Engineer: The binder, an antibody Fv, covers a patch of an archaeal dihydroneopterin aldolase where a helical stretch meets its neighbouring loops. The patch mixes acidic, basic and aromatic side chains. These are the sequences, each chain numbered sequentially from its first residue.

Target: MAYTIGLEGYEVHATHGWFDHELERTQPFVVDVTVVTASAGATQLDATVNYADLQGAVDAVLLESEQPYRLLEAMVDAILDRLMATPGVAKATVRIAKPEAPLPHPGGCPWVEASRATEAEP

Starting Fv, heavy then light: VH: EVQLVESGGGLVQPKGSLKLSCAASGFEFEIYSMNWVRQAPGKGLEWVARIDEPDDGSATYYADSVKDRFTISRDDSQSMLYLQMNNLKTEDTAMYYCVRREIKNIGGGVRWYFAYWGQGTLVTVSA VL: DIQMTQSTSSLSASLGDRVTISCRASQDISNELNWYQQKPDGTVKVLIYYASRLQSGVPSRFSGSGSGTDYSLTISNLEQEDIATYFCQQAYDDPPTFGGGTKLEIK

The two are predicted to dock like this:
Amino acid sequence: MAYTIGLEGYEVHATHGWFDHELERTQPFVVDVTVVTASAGATQLDATVNYADLQGAVDAVLLESEQPYRLLEAMVDAILDRLMATPGVAKATVRIAKPEAPLPHPGGCPWVEASRATEAEP
Amino acid sequence: EVQLVESGGGLVQPKGSLKLSCAASGFEFEIYSMNWVRQAPGKGLEWVARIDEPDDGSATYYADSVKDRFTISRDDSQSMLYLQMNNLKTEDTAMYYCVRREIKNIGGGVRWYFAYWGQGTLVTVSA
Amino acid sequence: DIQMTQSTSSLSASLGDRVTISCRASQDISNELNWYQQKPDGTVKVLIYYASRLQSGVPSRFSGSGSGTDYSLTISNLEQEDIATYFCQQAYDDPPTFGGGTKLEIK
Repeated sequence: MAYTIGLEGYEVHATHGWFDHELERTQPFVVDVTVVTASAGATQLDATVNYADLQGAVDAVLLESEQPYRLLEAMVDAILDRLMATPGVAKATVRIAKPEAPLPHPGGCPWVEASRATEAEP
Repeated sequence: EVQLVESGGGLVQPKGSLKLSCAASGFEFEIYSMNWVRQAPGKGLEWVARIDEPDDGSATYYADSVKDRFTISRDDSQSMLYLQMNNLKTEDTAMYYCVRREIKNIGGGVRWYFAYWGQGTLVTVSA
Repeated sequence: DIQMTQSTSSLSASLGDRVTISCRASQDISNELNWYQQKPDGTVKVLIYYASRLQSGVPSRFSGSGSGTDYSLTISNLEQEDIATYFCQQAYDDPPTFGGGTKLEIK
């Protein structure tokens, strides 16, 4: 039996974005992460993922990276890289929204979402 | 590869005017703030002016020594940075560098440095 | 404005030597200090940022240290290409300001 484990609505204030001013002033990013476990019944010592691991993967990219990200896609990819490298993860989905993103007209909340899965083995 | 190439320097009389240009290539010019830094002969470096990118309103900032005499501007469609220098003084004699910053996030804070420099263009203000 | 002082205006050293260039700020700048190299032909590049971080492509014989008001650039195993003038610059407060420079010559 596989489980889905999620972290929803995680708001992080960081200095990422396309323009130099976005690298100089913080803005909120709202992150949703879900992972599907590789197989039910794995021991916690062998290959488990917990919801603190999800937050840790997000923090490593958004808060701890010294090189800022200019593209949401790159941030999503970086978080997915870390999640898929975590033992016990069969599939991960990451969504990042920029509620205060600079848009040509007021309104809207742009976001990027991507998923990855391992290739199944018998 | 980031390249910054200044031009427009030369000999000019006091109270004269001169316009410097910087041609930028190898990067998305319109997303960066841009700077001018100068060096008088035998002296150290002095920051002169900055202009923000258009999405941040292209705001301008000047050193006190050049305020109201120099105007920084940019043409993002041509990836060009300019410095209009009016009412020139002999103390404005210097090598002028076009400079772009790099920005990092270290220790929870925004850190920057002048990462890319052109080769400079010489302005000599003399009678 | 924050004044940056490099008390030594010139240094002479031999190939292979270890040299240290000092920089002092007129107030605490919380490690927001950068080091630049200006070659004799006038070209300028950044060596060190945030007091101690090495810029990509800069040889590891360059290092930066210090805190508060006192900072140093150290060059170990001096090479011929290190003939240059070295400037510190604070990024703590506007306007950004530079030290007066330290010219390094090799005997």

What holds them together?

Analyst: Mostly the heavy chain. Its Ile31 and Glu53 sit by target Trp18, Phe19, Asp20 and His21, while its third loop runs past target Thr15, Leu23, Glu24 and Glu66. Light Arg53 adds a salt bridge to target Glu66. The structures and the direction of every binding change are computed, and no measurement has confirmed them.

Engineer: The first round is heavy E53D/D55S. Glu53 packs on target Phe19 and His21 and hydrogen-bonds to the backbone of Asp20 and His21; Asp55 touches Phe19 and hydrogen-bonds to His21. Is this pair likely to strengthen binding?

Analyst: No, probably neutral, so the starting design stays the running best. Asp53 keeps Phe19 and its bonds at His21 but loses the one to Asp20. Ser55 keeps both of Asp55's contacts. The likely reason is that the acid at 53 and a polar group at 55 both survive.

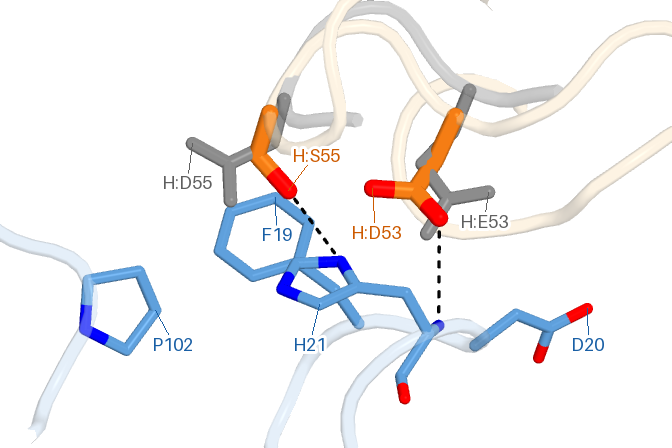
Heavy E53D/D55S near target Phe19, Asp20 and His21, with the old side chains gray, the new ones orange and the target blue. These views use one predicted model apiece and draw its polar contacts as dashes; only those that persist from model to model count as bonds in the text.

Engineer: Next, heavy I103K/V110Y, in the third loop. Ile103 packs on target Asp20, Leu23 and Glu24, and Val110 on Thr15 and Glu24. True or false: this variant would outperform the running best in binding the target?

Analyst: False, it would underperform, and by a wide margin in the prediction. The model finds no reliable placement for it, so there are no new contacts to read. Perhaps a charged lysine suits the spot by Leu23 poorly, or tyrosine is too bulky at 110; the pair can't say which. The running best is unchanged.

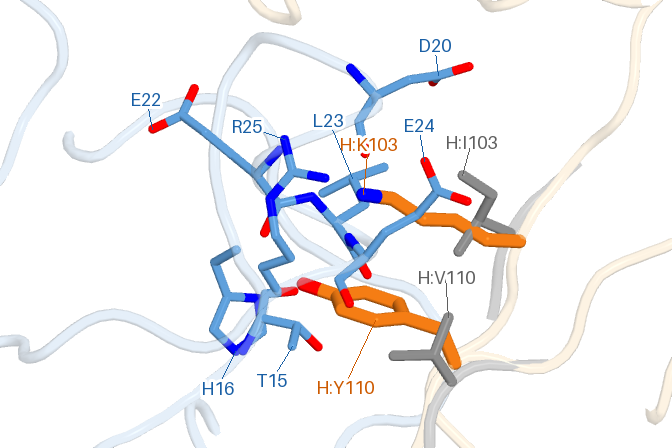
Heavy I103K/V110Y laid onto the earlier design's pose, near target Thr15, Asp20, Leu23 and Glu24.

Engineer: The same two positions, now as heavy I103Y/V110P, replacing the same contacts. Is predicted binding better afterwards, or not?

Analyst: Better, yes, and this becomes the running best. Tyr103 still packs on Asp20, Leu23 and Glu24 and adds a hydrogen bond to Glu24. Pro110 keeps Val110's contacts. Heavy Arg101 loses its salt bridge to Glu24, while heavy Asn105 now packs on Glu66. Tyrosine's mix of aromatic ring and polar group plausibly helps, but the proline arrives with it.

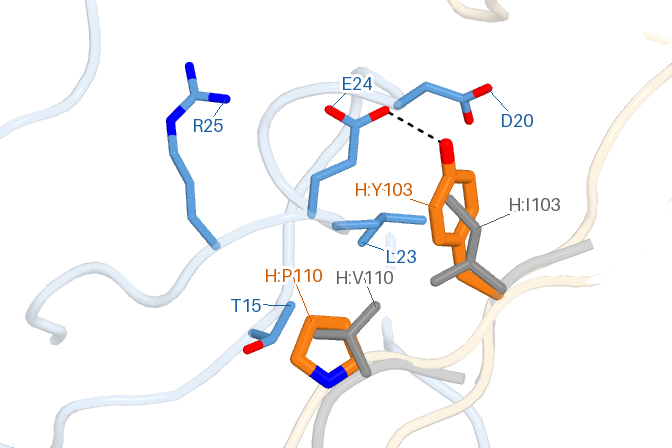
Heavy I103Y/V110P near target Thr15, Asp20, Leu23 and Glu24.

Engineer: Now heavy I31Y/N105H. Ile31 packs on target Trp18, Phe19 and Arg70 and pairs backbone to backbone with Asp20. Asn105 packs on Glu66, pairs with its backbone, and hydrogen-bonds to the backbone of Thr15. Is the double replacement likely to strengthen binding?

Analyst: No, it probably weakens it severely, and the running best stands. Again the model can't place the variant with confidence. Both new side chains are larger than the old ones, which may be the trouble, but the round doesn't separate them.

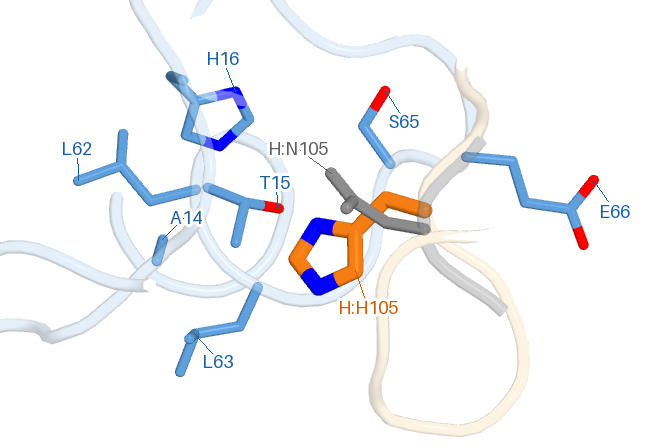
Heavy N105H near target Thr15, Ser65 and Glu66.

Engineer: Heavy I31L goes in with light R53Q. Ile31 has the contacts just described, and light Arg53 makes its salt bridge to target Glu66. True or false: the variant would outperform the running best?

Analyst: False, it would underperform, by the prediction, so it is dropped. Leu31 keeps Trp18, Phe19 and the backbone bond but leaves Arg70. Light Gln53 makes only marginal contact with Glu66. Losing the positive charge opposite that acid is a likely cost, though leucine's share is unknown.

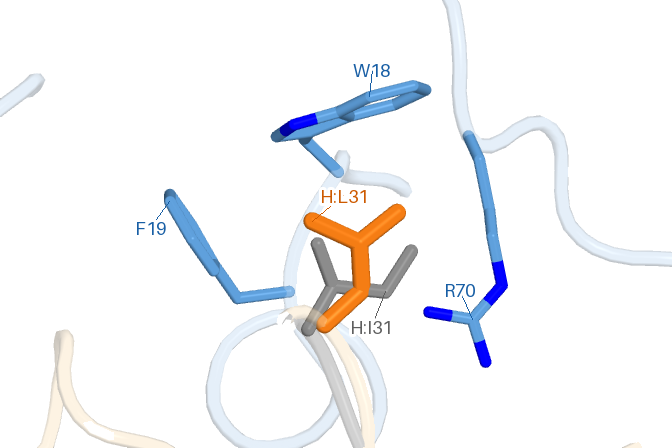
Heavy I31L near target Trp18, Phe19 and Arg70.

Engineer: A single replacement, heavy Y32T. Tyr32 packs on target Asp20 and Arg70. Is predicted binding better with threonine, or not?

Analyst: Better, yes; Y32T is carried forward. The contacts don't explain it. Thr32 touches only Asp20, the backbone bond from heavy Ser33 to Asp20 disappears, and heavy Arg100 now sits near the like-charged Arg70. On paper that is a thinner interface, yet the prediction favors it.

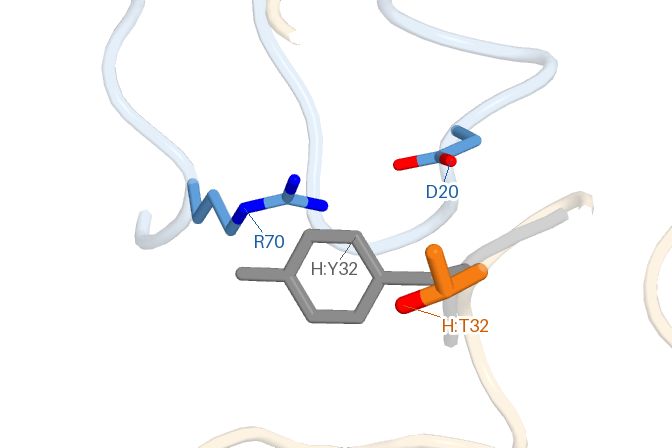
Heavy Y32T near target Asp20 and Arg70.

Engineer: Heavy I106L is next. Ile106 packs on target Glu66. Is this likely to strengthen binding?

Analyst: No, probably neutral, and isoleucine stays. Leu106 packs on Glu66 as before. The two side chains are equally greasy and similar in size, which fits a tie.

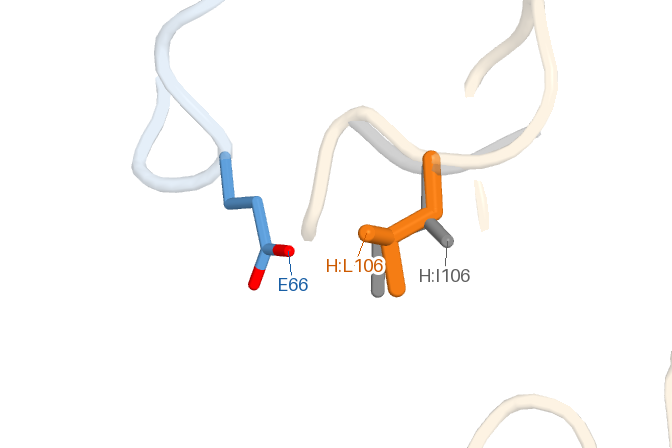
Heavy I106L near target Glu66.

Engineer: Back to the second loop with heavy E53R. Glu53 still packs on target Phe19 and His21 and bonds to the backbone of Asp20 and His21. True or false: arginine here would outperform the running best?

Analyst: False, it would underperform, with a large predicted loss. The running best keeps Glu53. No trustworthy pose comes out, so new contacts can't be described. This replacement stands alone, and it swaps a negative side chain for a longer, positive one, which is the likely problem.

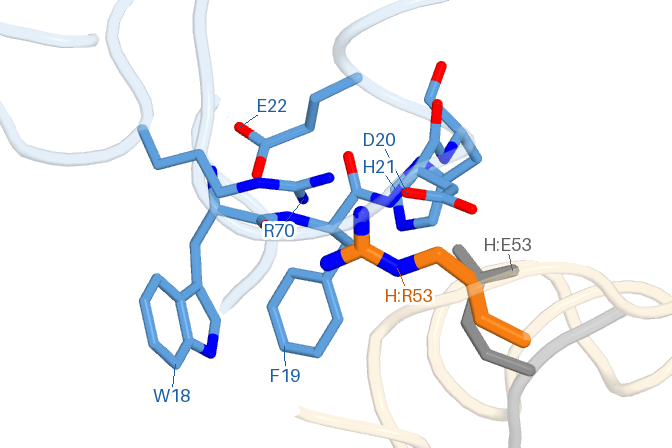
Heavy E53R laid onto the earlier design's pose, near target Phe19, Asp20 and His21.

Engineer: On the light chain, R53K. Arg53 holds the salt bridge to target Glu66. Is predicted binding better, or not?

Analyst: Not better; unchanged, so arginine remains. Lys53 makes the same salt bridge, and keeping the positive charge probably accounts for the tie.

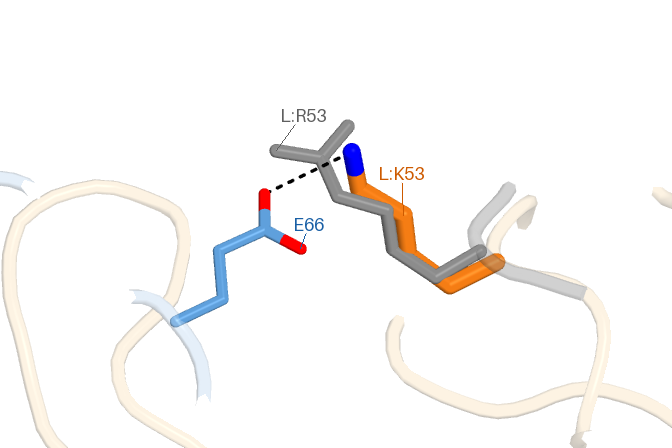
Light R53K near target Glu66.

Engineer: Heavy I106F joins light R53D. Both old residues face target Glu66, Ile106 by packing and Arg53 by its salt bridge. Is the pair likely to strengthen binding?

Analyst: No, it probably weakens it, and neither is kept. Phe106 still packs on Glu66, but light Asp53 has no steady contact with the target. Heavy Asn105 shifts from Thr15 and Glu66 towards Ser65 and Pro68. A negative charge facing an acid is a likely handicap, but phenylalanine may contribute too.

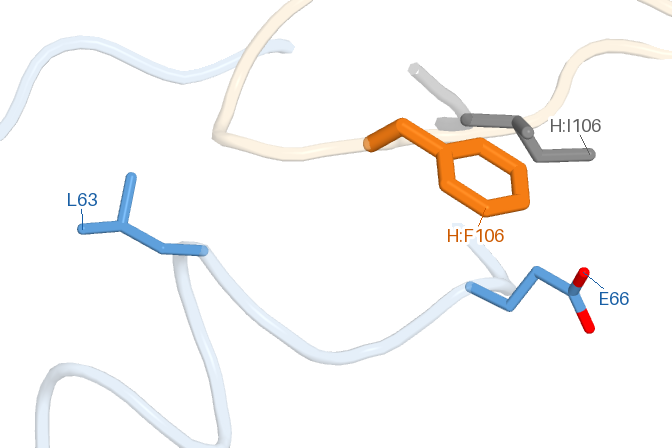
Heavy I106F near target Leu63 and Glu66.

Engineer: Heavy S33Y now. In this comparison, Ser33 gives target Asp20 a hydrogen bond from its backbone. True or false: tyrosine would outperform the running best?

Analyst: False, the two would tie in the prediction, and serine stays. Tyr33 keeps that backbone bond and packs on Asp20, His21 and Glu24. Heavy Arg101 regains its salt bridge to Glu24, but Glu53 loses its bond to the backbone of Asp20. Those gains and losses may roughly cancel.

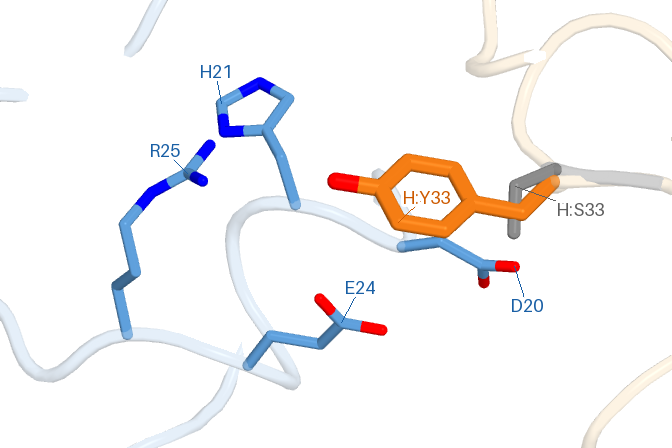
Heavy S33Y near target Asp20, His21 and Glu24.

Engineer: Heavy N105Y, on its own. Asn105 packs on target Glu66, pairs with its backbone, and uses its side chain to bond to the backbone of Thr15. Is predicted binding better, or not?

Analyst: Not. It's much worse, and asparagine stays. Tyr105 packs on Thr15 and keeps the backbone pairing with Glu66, but loses the side-chain bond to Thr15 and the packing on Glu66. Asparagine's small, polar side chain seems to fit here where a large aromatic one doesn't.

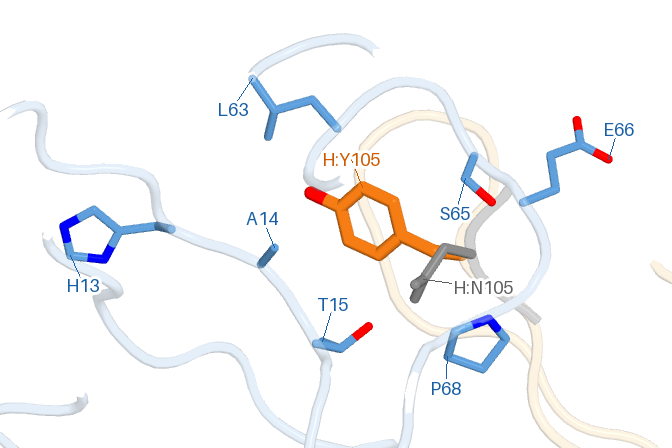
Heavy N105Y near target Thr15, Ser65 and Glu66.

Engineer: Heavy D55S returns, this time with heavy K104T. Asp55 packs on target Phe19 and bonds to His21; Lys104 bonds to Gln67. Is this pair likely to strengthen binding?

Analyst: Yes, likely, and it becomes the running best. Ser55 keeps both contacts. Thr104 trades Gln67 for a hydrogen bond to the backbone of Glu66. Glu53 gains a bond to the His21 side chain but loses the one to Asp20's backbone, and Ile31 leaves Arg70. A short polar side chain seems to suit both positions, though the credit can't be divided.

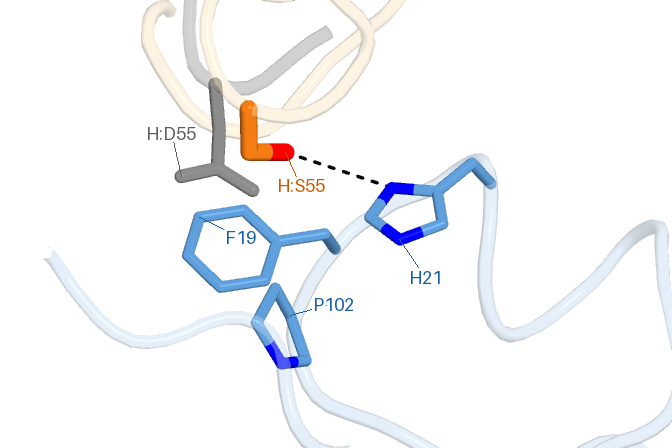
Heavy D55S near target Phe19 and His21.

Engineer: Heavy D56T next. Asp56 packs on target His21 and forms a salt bridge with Arg25. True or false: threonine would outperform the running best?

Analyst: False, the two would tie, as predicted, so Asp56 stays. Thr56 still packs on His21, but the salt bridge is gone. Ile31 touches Arg70 again, while Asn105 loses a bond to Thr15. The salt bridge probably adds little.

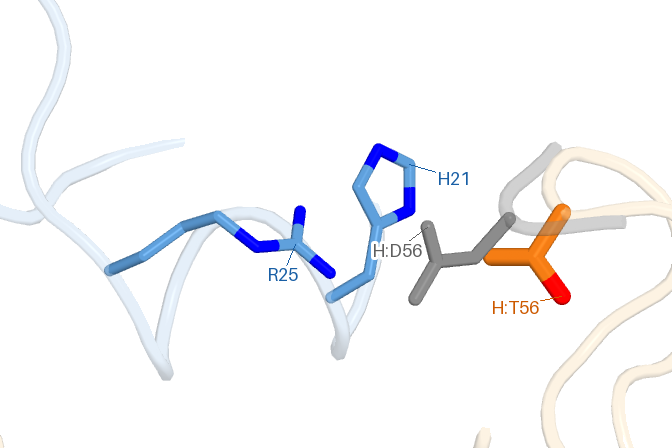
Heavy D56T near target His21 and Arg25.

Engineer: Heavy T32N/I106Y. Thr32 packs on target Asp20, and Ile106 on Glu66. Is predicted binding better, or not?

Analyst: Not. It's worse, and both old residues stay. Asn32 even adds a hydrogen bond to Asp20, and Tyr106 still packs on Glu66. Against that, Asn105 no longer packs on Glu66, and Glu53 lies near the like-charged Asp20. That repulsion may contribute, but the two replacements can't be told apart.

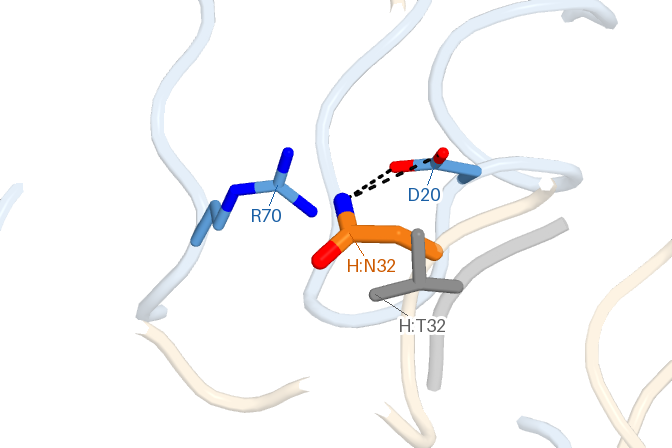
Heavy T32N near target Asp20 and Arg70.

Engineer: Heavy Y103I/P110I. Tyr103 packs on target Asp20, Leu23 and Glu24 and bonds to Glu24; Pro110 packs on Thr15 and Glu24. Is this likely to strengthen binding?

Analyst: No, it probably weakens it badly, so Tyr103 and Pro110 stay. Both isoleucines keep the packing, but the bond to Glu24 goes, as do Asn105's bond to the backbone of Thr15 and its packing on Glu66. Isoleucine can't replace tyrosine's polar group, a likely part of the loss.

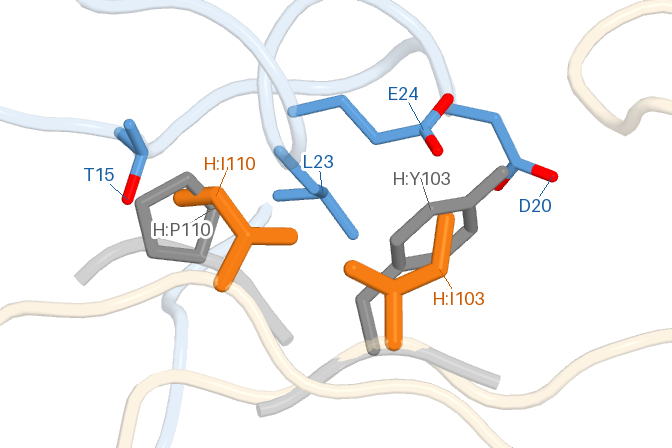
Heavy Y103I/P110I near target Thr15, Asp20, Leu23 and Glu24.

Engineer: And heavy P110V alone, with Pro110 packing on target Thr15 and Glu24. True or false: valine would outperform the running best?

Analyst: False, it would underperform, again by a wide predicted margin, and proline stays. Val110 touches the same two residues, so its own contacts don't explain the drop. Thr104 loses its bond to Glu66's backbone, and Asp56 comes near the like-charged Glu24, which may be part of it.

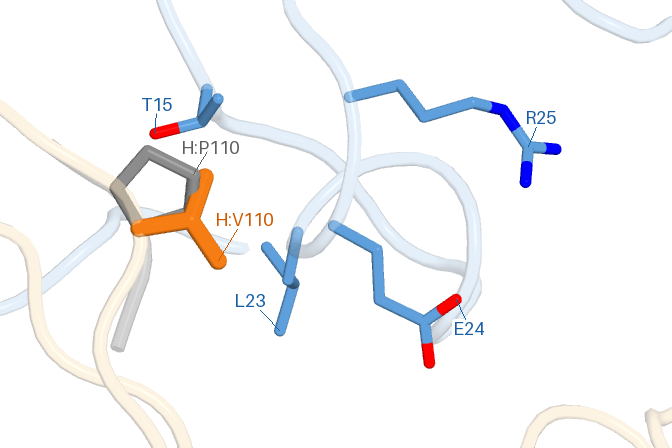
Heavy P110V near target Thr15, Leu23 and Glu24.

Engineer: Which design is best overall, then?

Analyst: The one carrying heavy Y32T, D55S, I103Y, K104T and V110P. It is predicted to bind far better than the start, with moderate confidence in the modelled interface.

Final Fv, heavy then light: VH: EVQLVESGGGLVQPKGSLKLSCAASGFEFEITSMNWVRQAPGKGLEWVARIDEPSDGSATYYADSVKDRFTISRDDSQSMLYLQMNNLKTEDTAMYYCVRREYTNIGGGPRWYFAYWGQGTLVTVSA VL: DIQMTQSTSSLSASLGDRVTISCRASQDISNELNWYQQKPDGTVKVLIYYASRLQSGVPSRFSGSGSGTDYSLTISNLEQEDIATYFCQQAYDDPPTFGGGTKLEIK

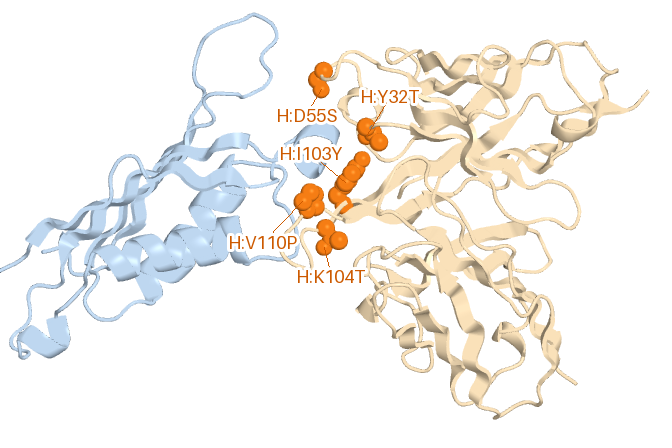
The whole final complex, with the target pale blue, the binder pale orange, and the side chains that differ from the start as orange spheres.

Engineer: So what does this target want from a binder?

Analyst: The predictions favor a heavy third loop with proline at 110, where valine alone costs a great deal, and a small polar asparagine at 105, where tyrosine does the same. At 103 they favor tyrosine, which can pack by Leu23 and bond to Glu24; lysine and isoleucine there appear only in losing pairs. Heavy 53 wants an acid near His21, and arginine is to be avoided. Light 53 wants a positive charge facing Glu66: lysine matches arginine, while glutamine and aspartate fall in losing pairs.

Heavy 31 is best left as isoleucine, though its alternatives were never tried alone. Threonine beats tyrosine at 32, for reasons the contacts don't show. At 106, isoleucine and leucine are equivalent, and aromatics are doubtful. Serine at 55 and threonine at 104 look favorable together. Positions 33 and 56 tolerate change, so extra contacts or a salt bridge there don't promise a gain.